Interviewer: Greasy aromatic rings sit among charged side chains at this site on glutathione S-transferase alpha from Brachionus koreanus. How does a nanobody accommodate both?

The target: MTAVLYYFDGRGKAEIVRLAMAAANIPFTQEFVREKKQFETMRAEGKLLFGQLPMVEYEGHHLVQSGSMARFFAEQGGLIGSNEEEKLKIDILFEGTRDFNSAFMPYGFLGFKEVLDNAKATAMPRYLPIYNFILSRNGSNGYMVGSKLSLADLGLLEVVLTIEELLGEEELN

The starting nanobody: QVQLVESGGGLVQAGGSLRLSCAASGFTVFGTNMAWYRQAPGKEREWVAAIDLMDDITKYADSVKGRFTISRDNAKNTVYLQMNSLKPEDTAVYYCYVYYRGEYWGQGTQVTVSA

The two are predicted to dock like this:
Amino acid sequence: MTAVLYYFDGRGKAEIVRLAMAAANIPFTQEFVREKKQFETMRAEGKLLFGQLPMVEYEGHHLVQSGSMARFFAEQGGLIGSNEEEKLKIDILFEGTRDFNSAFMPYGFLGFKEVLDNAKATAMPRYLPIYNFILSRNGSNGYMVGSKLSLADLGLLEVVLTIEELLGEEELN
Amino acid sequence: QVQLVESGGGLVQAGGSLRLSCAASGFTVFGTNMAWYRQAPGKEREWVAAIDLMDDITKYADSVKGRFTISRDNAKNTVYLQMNSLKPEDTAVYYCYVYYRGEYWGQGTQVTVSA
């Protein structure tokens, strides 16, 4: 039952999977891929469906796609809502956190400063007030939907951790 | 401790070539996005080229496209910038950059292109 998460040394796209497995009480170990030969061996052995990391070895499967893995583990942990209305709300809010987090990735090769400057100018004012409002509207119980932890909360936590790492705790005030 | 050390700069005539090296220690260059920046006298530091963390996908500033090539040698833990068809406006201090649990810059290497 112990999963093994393979990723580069960092949060990146693996962090939401780590958060989902932890919240679902799914024990896992991490294997940091630091060598190109190791990575290319995994590709050659067909362990990486799209040739990318993160990958989780779980119950004889090689799971890929961080969003799909996060949903899969969250469902096993009862973190996707108690009814269809909650499930829809959680999925919408989770997808929003994925869009928000993507603004902080050095994905366009623009250089780290340019990525952060753009995220501060556009993504942060677009998303942070909305998520704050949603938390307050839900009775300030610490969750965005219902009365317990959900995948939506994990997605927001991922973004908060990303902001803290890249910009410092002060930017979350 | 993460360290980036650039080398290969120097004086070259317009139309010439140089290859810059960025030797990394304290982390492996495979699995990181790495970049070159430059700063000309009296100007702000500007991005030049980048290489992605896994597939060696490269991107370039418009001013260097077709003339500069970024590459990576994982066995030597080194990133390169091959600069061809150099122009006087390429004169600058060139810096290697990585984000790896923080931002790290090399000390820079001077490239001077004479007319």
């Amino acid at each position: 039952m112990t999963a093994v998460l393979y990723y580069f040394d960092g949060r990146g796209k693996a962090e939401i999977v780590r958060l989902a497995m932890a919240a679902a009480n799914i024990p896992f170990t991490q294997e940091f891929v630091r060598e190109k030969k190791q990575f290319e061996t995994m590709r050659a052995e067909g362990k990486l469906l799209f040739g990318q990391l993160p990958m989780v070895e779980y119950e004889g499967h090689h799971l890929v796609q961080s969003g799909s893995m996060a949903r899969f583990f969250a469902e096993q942990g009862g973190l996707i809502g108690s009814n269809e209305e909650e499930k829809l709300k959680i999925d919408i809010l989770f997808e929003g956190t994925r869009d928000f987090n993507s603004a902080f990735m050095p994905y366009g090769f623009l250089g780290f400063k340019e990525v952060l400057d753009n995220a501060k100018a556009t993504a942060m004012p677009r998303y942070l007030p909305i998520y704050n409002f949603i938390l307050s509207r839900n009775g300030s119980n610490g969750y965005m939907v219902g009365s317990k932890l959900s995948l939506a909360d994990l997605g927001l936590l991922e973004v908060v951790l990303t902001i803290e790492e890249l910009l410092g705790e002060e930017e979350l005030n | 401790q993460v360290q980036l050390v650039e080398s290969g700069g120097g004086l070259v005539q317009a139309g010439g070539s140089l290859r810059l090296s960025c030797a990394a220690s304290g982390f492996t260059v495979f699995g990181t996005n790495m970049a070159w920046y430059r700063q000309a006298p009296g100007k702000e530091r500007e991005w030049v080229a980048a290489i992605d963390l896994m597939d060696d996908i490269t991107k370039y500033a418009d001013s260097v496209k077709g003339r500069f090539t970024i590459s990576r040698d994982n066995a030597k833990n080194t990133v390169y910038l091959q600069m061809n068809s150099l122009k006087p406006e390429d004169t600058a201090v060139y810096y290697c950059y990585v984000y790896y649990r923080g931002e790290y810059w090399g000390q820079g290497t001077q490239v001077t292109v004479s007319a």

Designer: It has to cover the rings without stranding the charges. Every structure and binding outcome here is computed, not measured. Numbering runs sequentially along each chain, without an antibody scheme. Each variant modifies the incumbent, the best binder so far.

Interviewer: True or false: with Y99->K in CDR3, the binder falls behind the starting design.

Designer: True, predicted binding is weaker. Y99 packs against target F112 and L166 and hydrogen-bonds to E165. Lysine holds no steady contact, despite that nearby acid, so the ring probably matters.

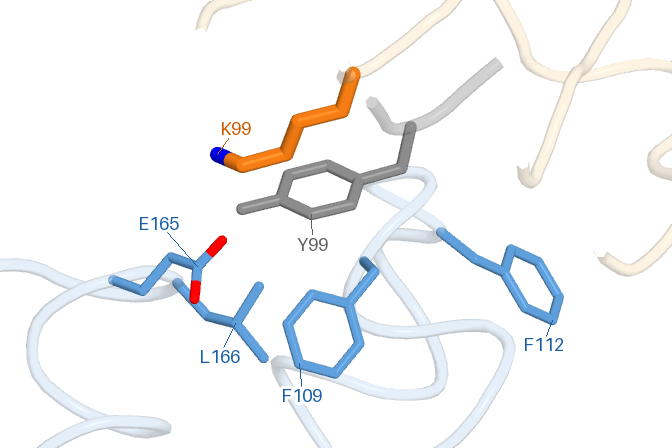
Y99->K beside target F112, E165 and L166, with the old side chain gray, the new orange and the target blue. Dashes in these pictures mark polar contacts in a single prediction; the description keeps to bonds found in a majority of the models.

Interviewer: Characterise F30->L and G31->K in CDR1, with Y100->L in CDR3.

Designer: Very unfavourable: the model finds no reliable pose. In the incumbent, F30 lies against target F8, E35, K36 and F39, G31 grazes F8, and Y100 hydrogen-bonds to D9. No single substitution can be blamed.

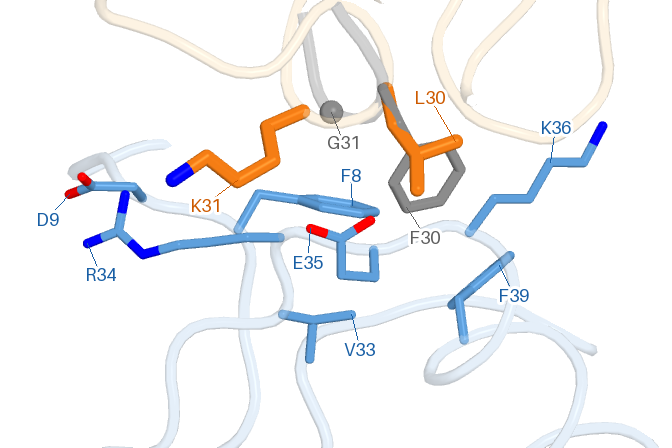
F30->L and G31->K, overlaid on the earlier pose, near target F8, K36 and F39.

Interviewer: Is L53->G in CDR2 harmful or helpful?

Designer: Very harmful, in the prediction, leaving no dependable placement. L53 packs on target F8; glycine removes that hydrophobic cover and may loosen the loop.

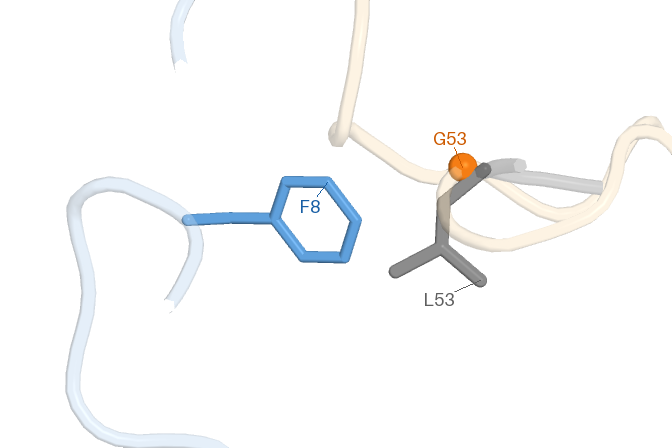
L53->G beside target F8.

Interviewer: Any binding benefit from G31->M?

Designer: None. It's a large predicted liability, with no trustworthy pose. G31 only brushes target F8, but there may be no room for a side chain.

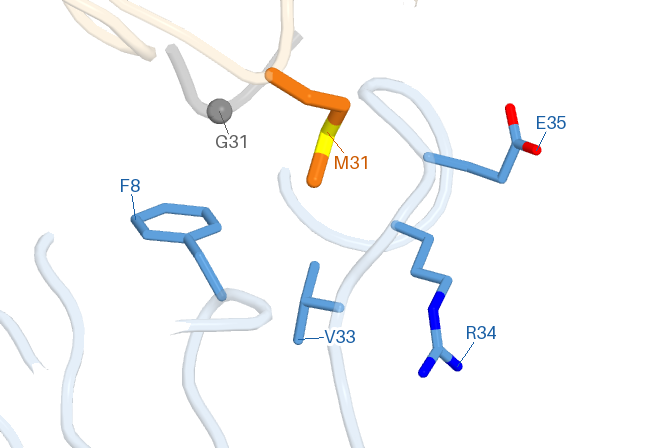
G31->M near target F8, V33 and R34.

Interviewer: True or false: G31->R leaves the binder behind the incumbent.

Designer: True, far behind in predicted binding, with docking again uncertain. Greasy and charged replacements both fare badly beside target F8, suggesting a need for glycine's smallness or backbone freedom.

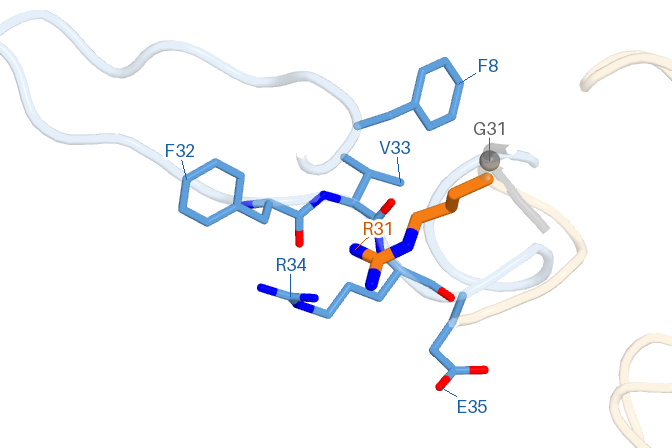
G31->R, overlaid on the earlier pose, near target F8, R34 and E35.

Interviewer: How would you characterise G31->Q, D55->Y and Y100->F?

Designer: Strongly unfavourable, with no convincing modelled complex. CDR2's D55 gives up the charge that pairs with target R43, and Y100 loses its hydroxyl near D9. Yet replacing G31 might suffice to explain it.

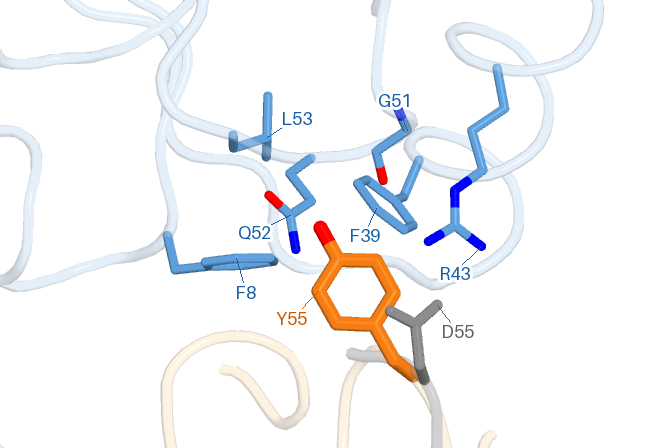
D55->Y, overlaid on the earlier pose, near target F39, R43 and Q52.

Interviewer: Does I51->T in CDR2 harm or help?

Designer: It helps predicted binding, and becomes the incumbent. I51 has no steady contact and threonine merely grazes target F109, so the effect seems indirect. Framework Y37 gains a hydrogen bond to target F112's backbone, and binder D55 switches its salt bridge from target R43 to K36, replacing binder D56 there.

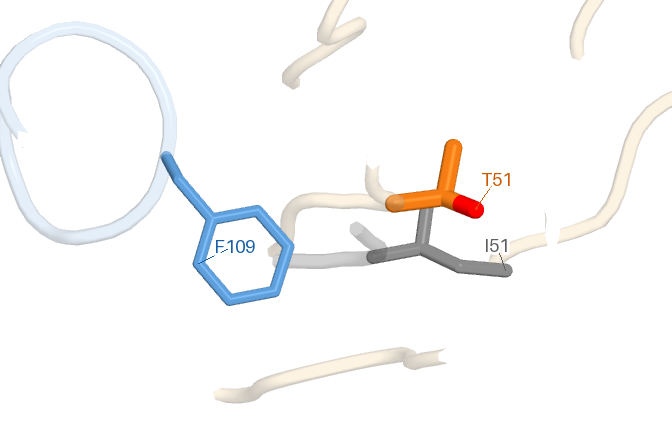
I51->T beside target F109.

Interviewer: Any benefit from D52->M, L53->F and Y99->R?

Designer: None; predicted binding drops sharply, and no pose is credible. CDR2's D52 packs on target F109, L53 on F8, and Y99 now on Y107, E165 and L166. Any of these disturbances could be responsible.

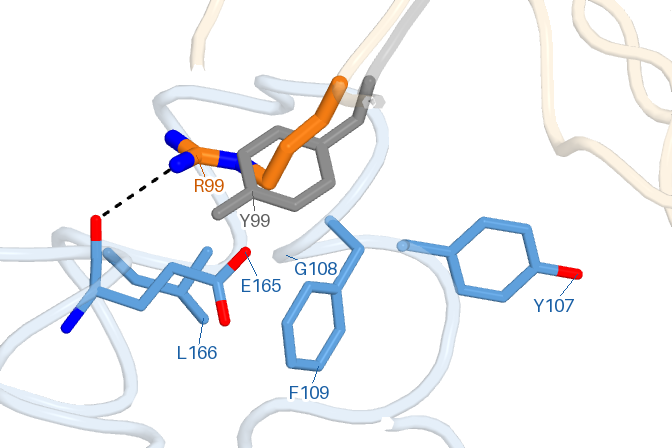
Y99->R near target Y107, E165 and L166.

Interviewer: True or false: with R101->H in CDR3, the binder falls short of the incumbent.

Designer: False; it is predicted to bind better, and is kept. Arginine's salt bridge to target D9 becomes a hydrogen bond plus packing. A compact ring may fit this acid better than a long, flexible cation.

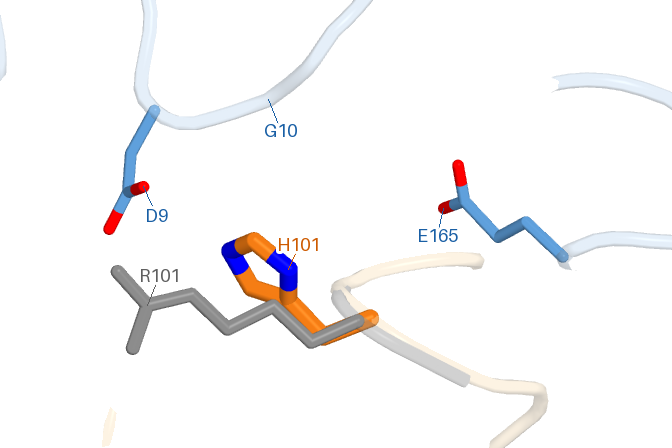
R101->H near target D9, G10 and E165.

Interviewer: Characterise T32->N, M54->E and E103->Q, one in each CDR.

Designer: Favourable: computed binding improves, and all are carried forward. Q103 packs on target F112 and N173, with a backbone hydrogen bond to E169, where glutamate only skimmed F112. Shedding charge near that acid may help. E54 keeps methionine's packing on target F8 and F39 but loses Q52. Position 32 still has no steady contact, though binder N33 gains packing on target G108, and Y99 on Y107 and E169. The credit belongs to the group.

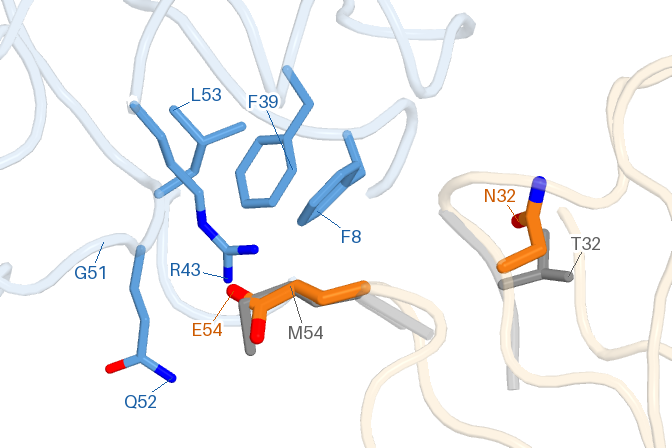
M54->E and T32->N, with target F8, F39 and Q52.

Interviewer: Are T28->D, G31->I and D52->E harmful or helpful?

Designer: Severely harmful in the model, which cannot settle on a pose. CDR1's T28 hydrogen-bonds to target R34's backbone and D52 rests on F109, but losing G31 is again a sufficient suspect.

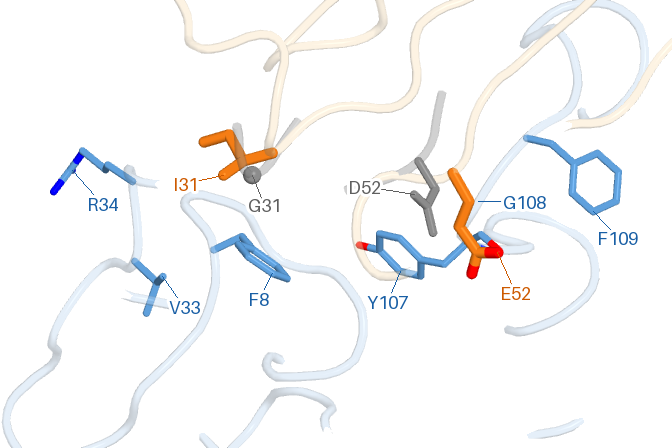
G31->I and D52->E, with target F8, R34 and F109.

Interviewer: Any benefit from Y99->S?

Designer: No, it's a predicted liability. Tyrosine spans target Y107, F112, E165, L166 and E169; serine just brushes E165 and L166. Binder T28, W47 and H101 lose hydrogen bonds, despite new ones from H101 and Q103. A hydroxyl apparently cannot substitute for the ring.

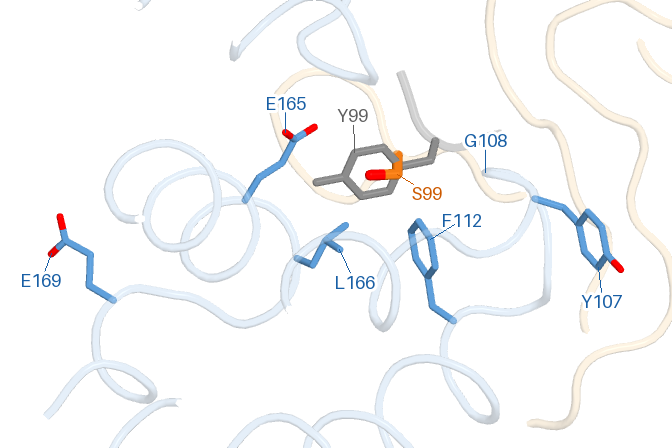
Y99->S among target Y107, F112, E165 and L166.

Interviewer: True or false: F30->D, N33->F and D52->L set the binder back.

Designer: True; expected binding is far weaker, without a reliable pose. Aspartate replaces the ring against target F8 and F39, plausibly at a cost, while N33 and D52 both turn hydrophobic beside target F109. The effects cannot be separated.

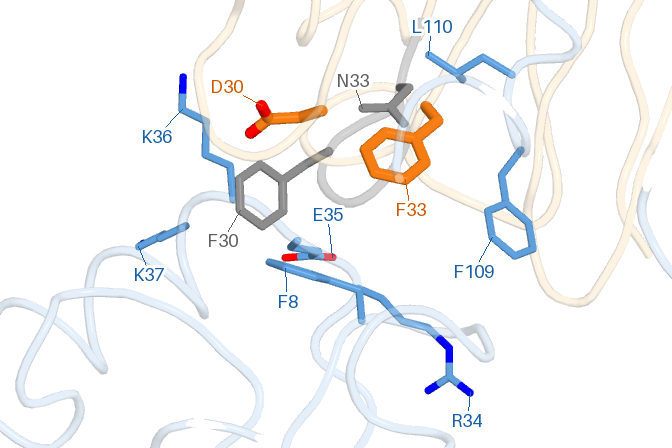
F30->D and N33->F, with target F8, K36 and F109.

Interviewer: Characterise Y99->E, Y100->R and G102->A, all in CDR3.

Designer: Very unfavourable for predicted binding, and the pose shifts. E99 retains only target F112, perhaps repelled by E165 and E169. R100 bonds to target D9's backbone without tyrosine's packing, and A102 loses glycine's faint touch on E169.

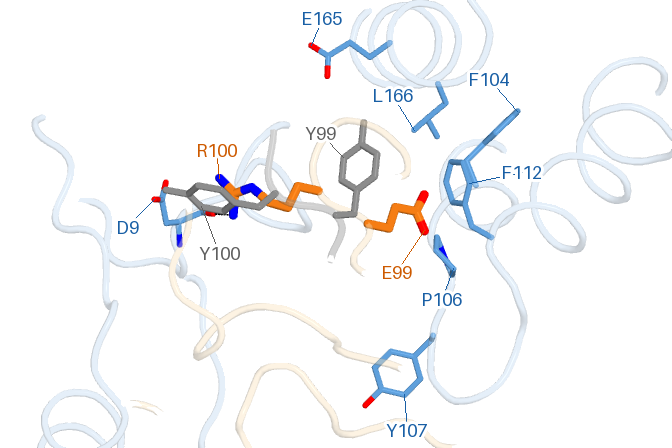
Y99->E and Y100->R, with target D9, F112 and E165.

Interviewer: Do L53->V, D56->Y and T58->I in CDR2 harm or help?

Designer: They harm predicted binding. V53 still packs on target F8, but Y56 trades the salt bridge D56 now makes with R43 for a graze of Q52, and I58 loses a light touch on F109. The binder shifts, its N33 sliding from target G108 and F109 to L110. The lost charge pair may contribute.

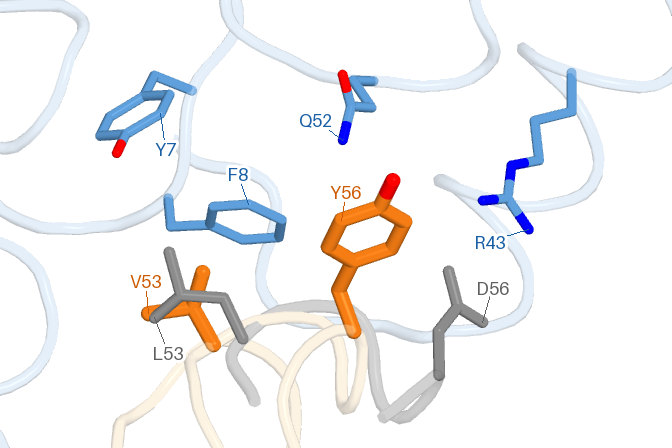
L53->V and D56->Y, with target F8, R43 and Q52.

Interviewer: Any benefit from F30->L, L53->R and Y100->W?

Designer: None; the predicted loss is large. L30 picks up target R34 but loses F39, and R53 abandons F8, scarcely reaching Y7 and G12. W100 still packs on target D9, bonding to its backbone, while H101 loses its hydrogen bond there. Poorer cover of the target's rings is one plausible cause.

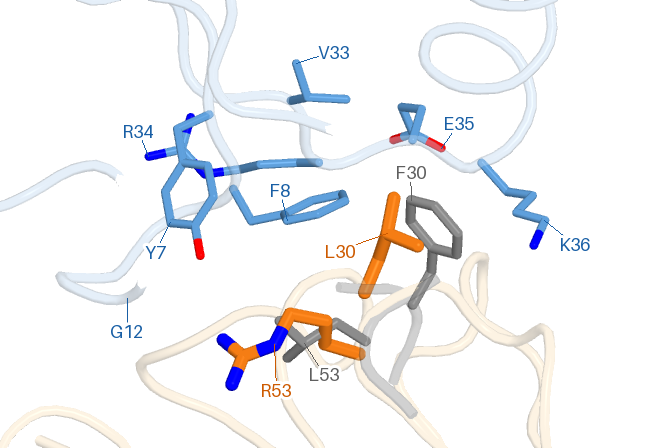
F30->L and L53->R, with target Y7, F8 and K36.

Interviewer: Which design comes out best?

Designer: The one combining I51->T, R101->H, T32->N, M54->E and E103->Q. Its modelled interface is confident, and its predicted binding far exceeds the start's.

Its sequence: QVQLVESGGGLVQAGGSLRLSCAASGFTVFGNNMAWYRQAPGKEREWVAATDLEDDITKYADSVKGRFTISRDNAKNTVYLQMNSLKPEDTAVYYCYVYYHGQYWGQGTQVTVSA

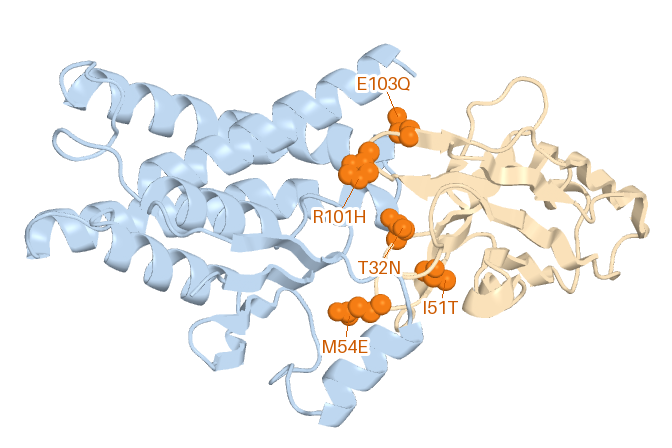
The final complex, target pale blue and binder pale orange, with side chains that differ from the start as orange spheres.

Interviewer: What does this target want from a binder?

Designer: The predictions favour covering its aromatic patches: binder F30 and L53 on target F8, Y99's ring among target Y107, F112 and L166, and binder N33, A50, D52 and K59 around target F109. Threonine is preferred at 51, probably indirectly.

Polar partners complete the fit: binder Y100 and H101 at target D9, acids at 55 and 56 for target K36 and R43, and neutral Q103 near target E169. Binder T28, Y37 and W47 hydrogen-bond to the target's backbone. Most of these preferences rest on contacts or grouped substitutions. The clearest predicted warnings come from single changes: avoid adding bulk at G31, stripping the side chain from L53, or giving up the ring at Y99.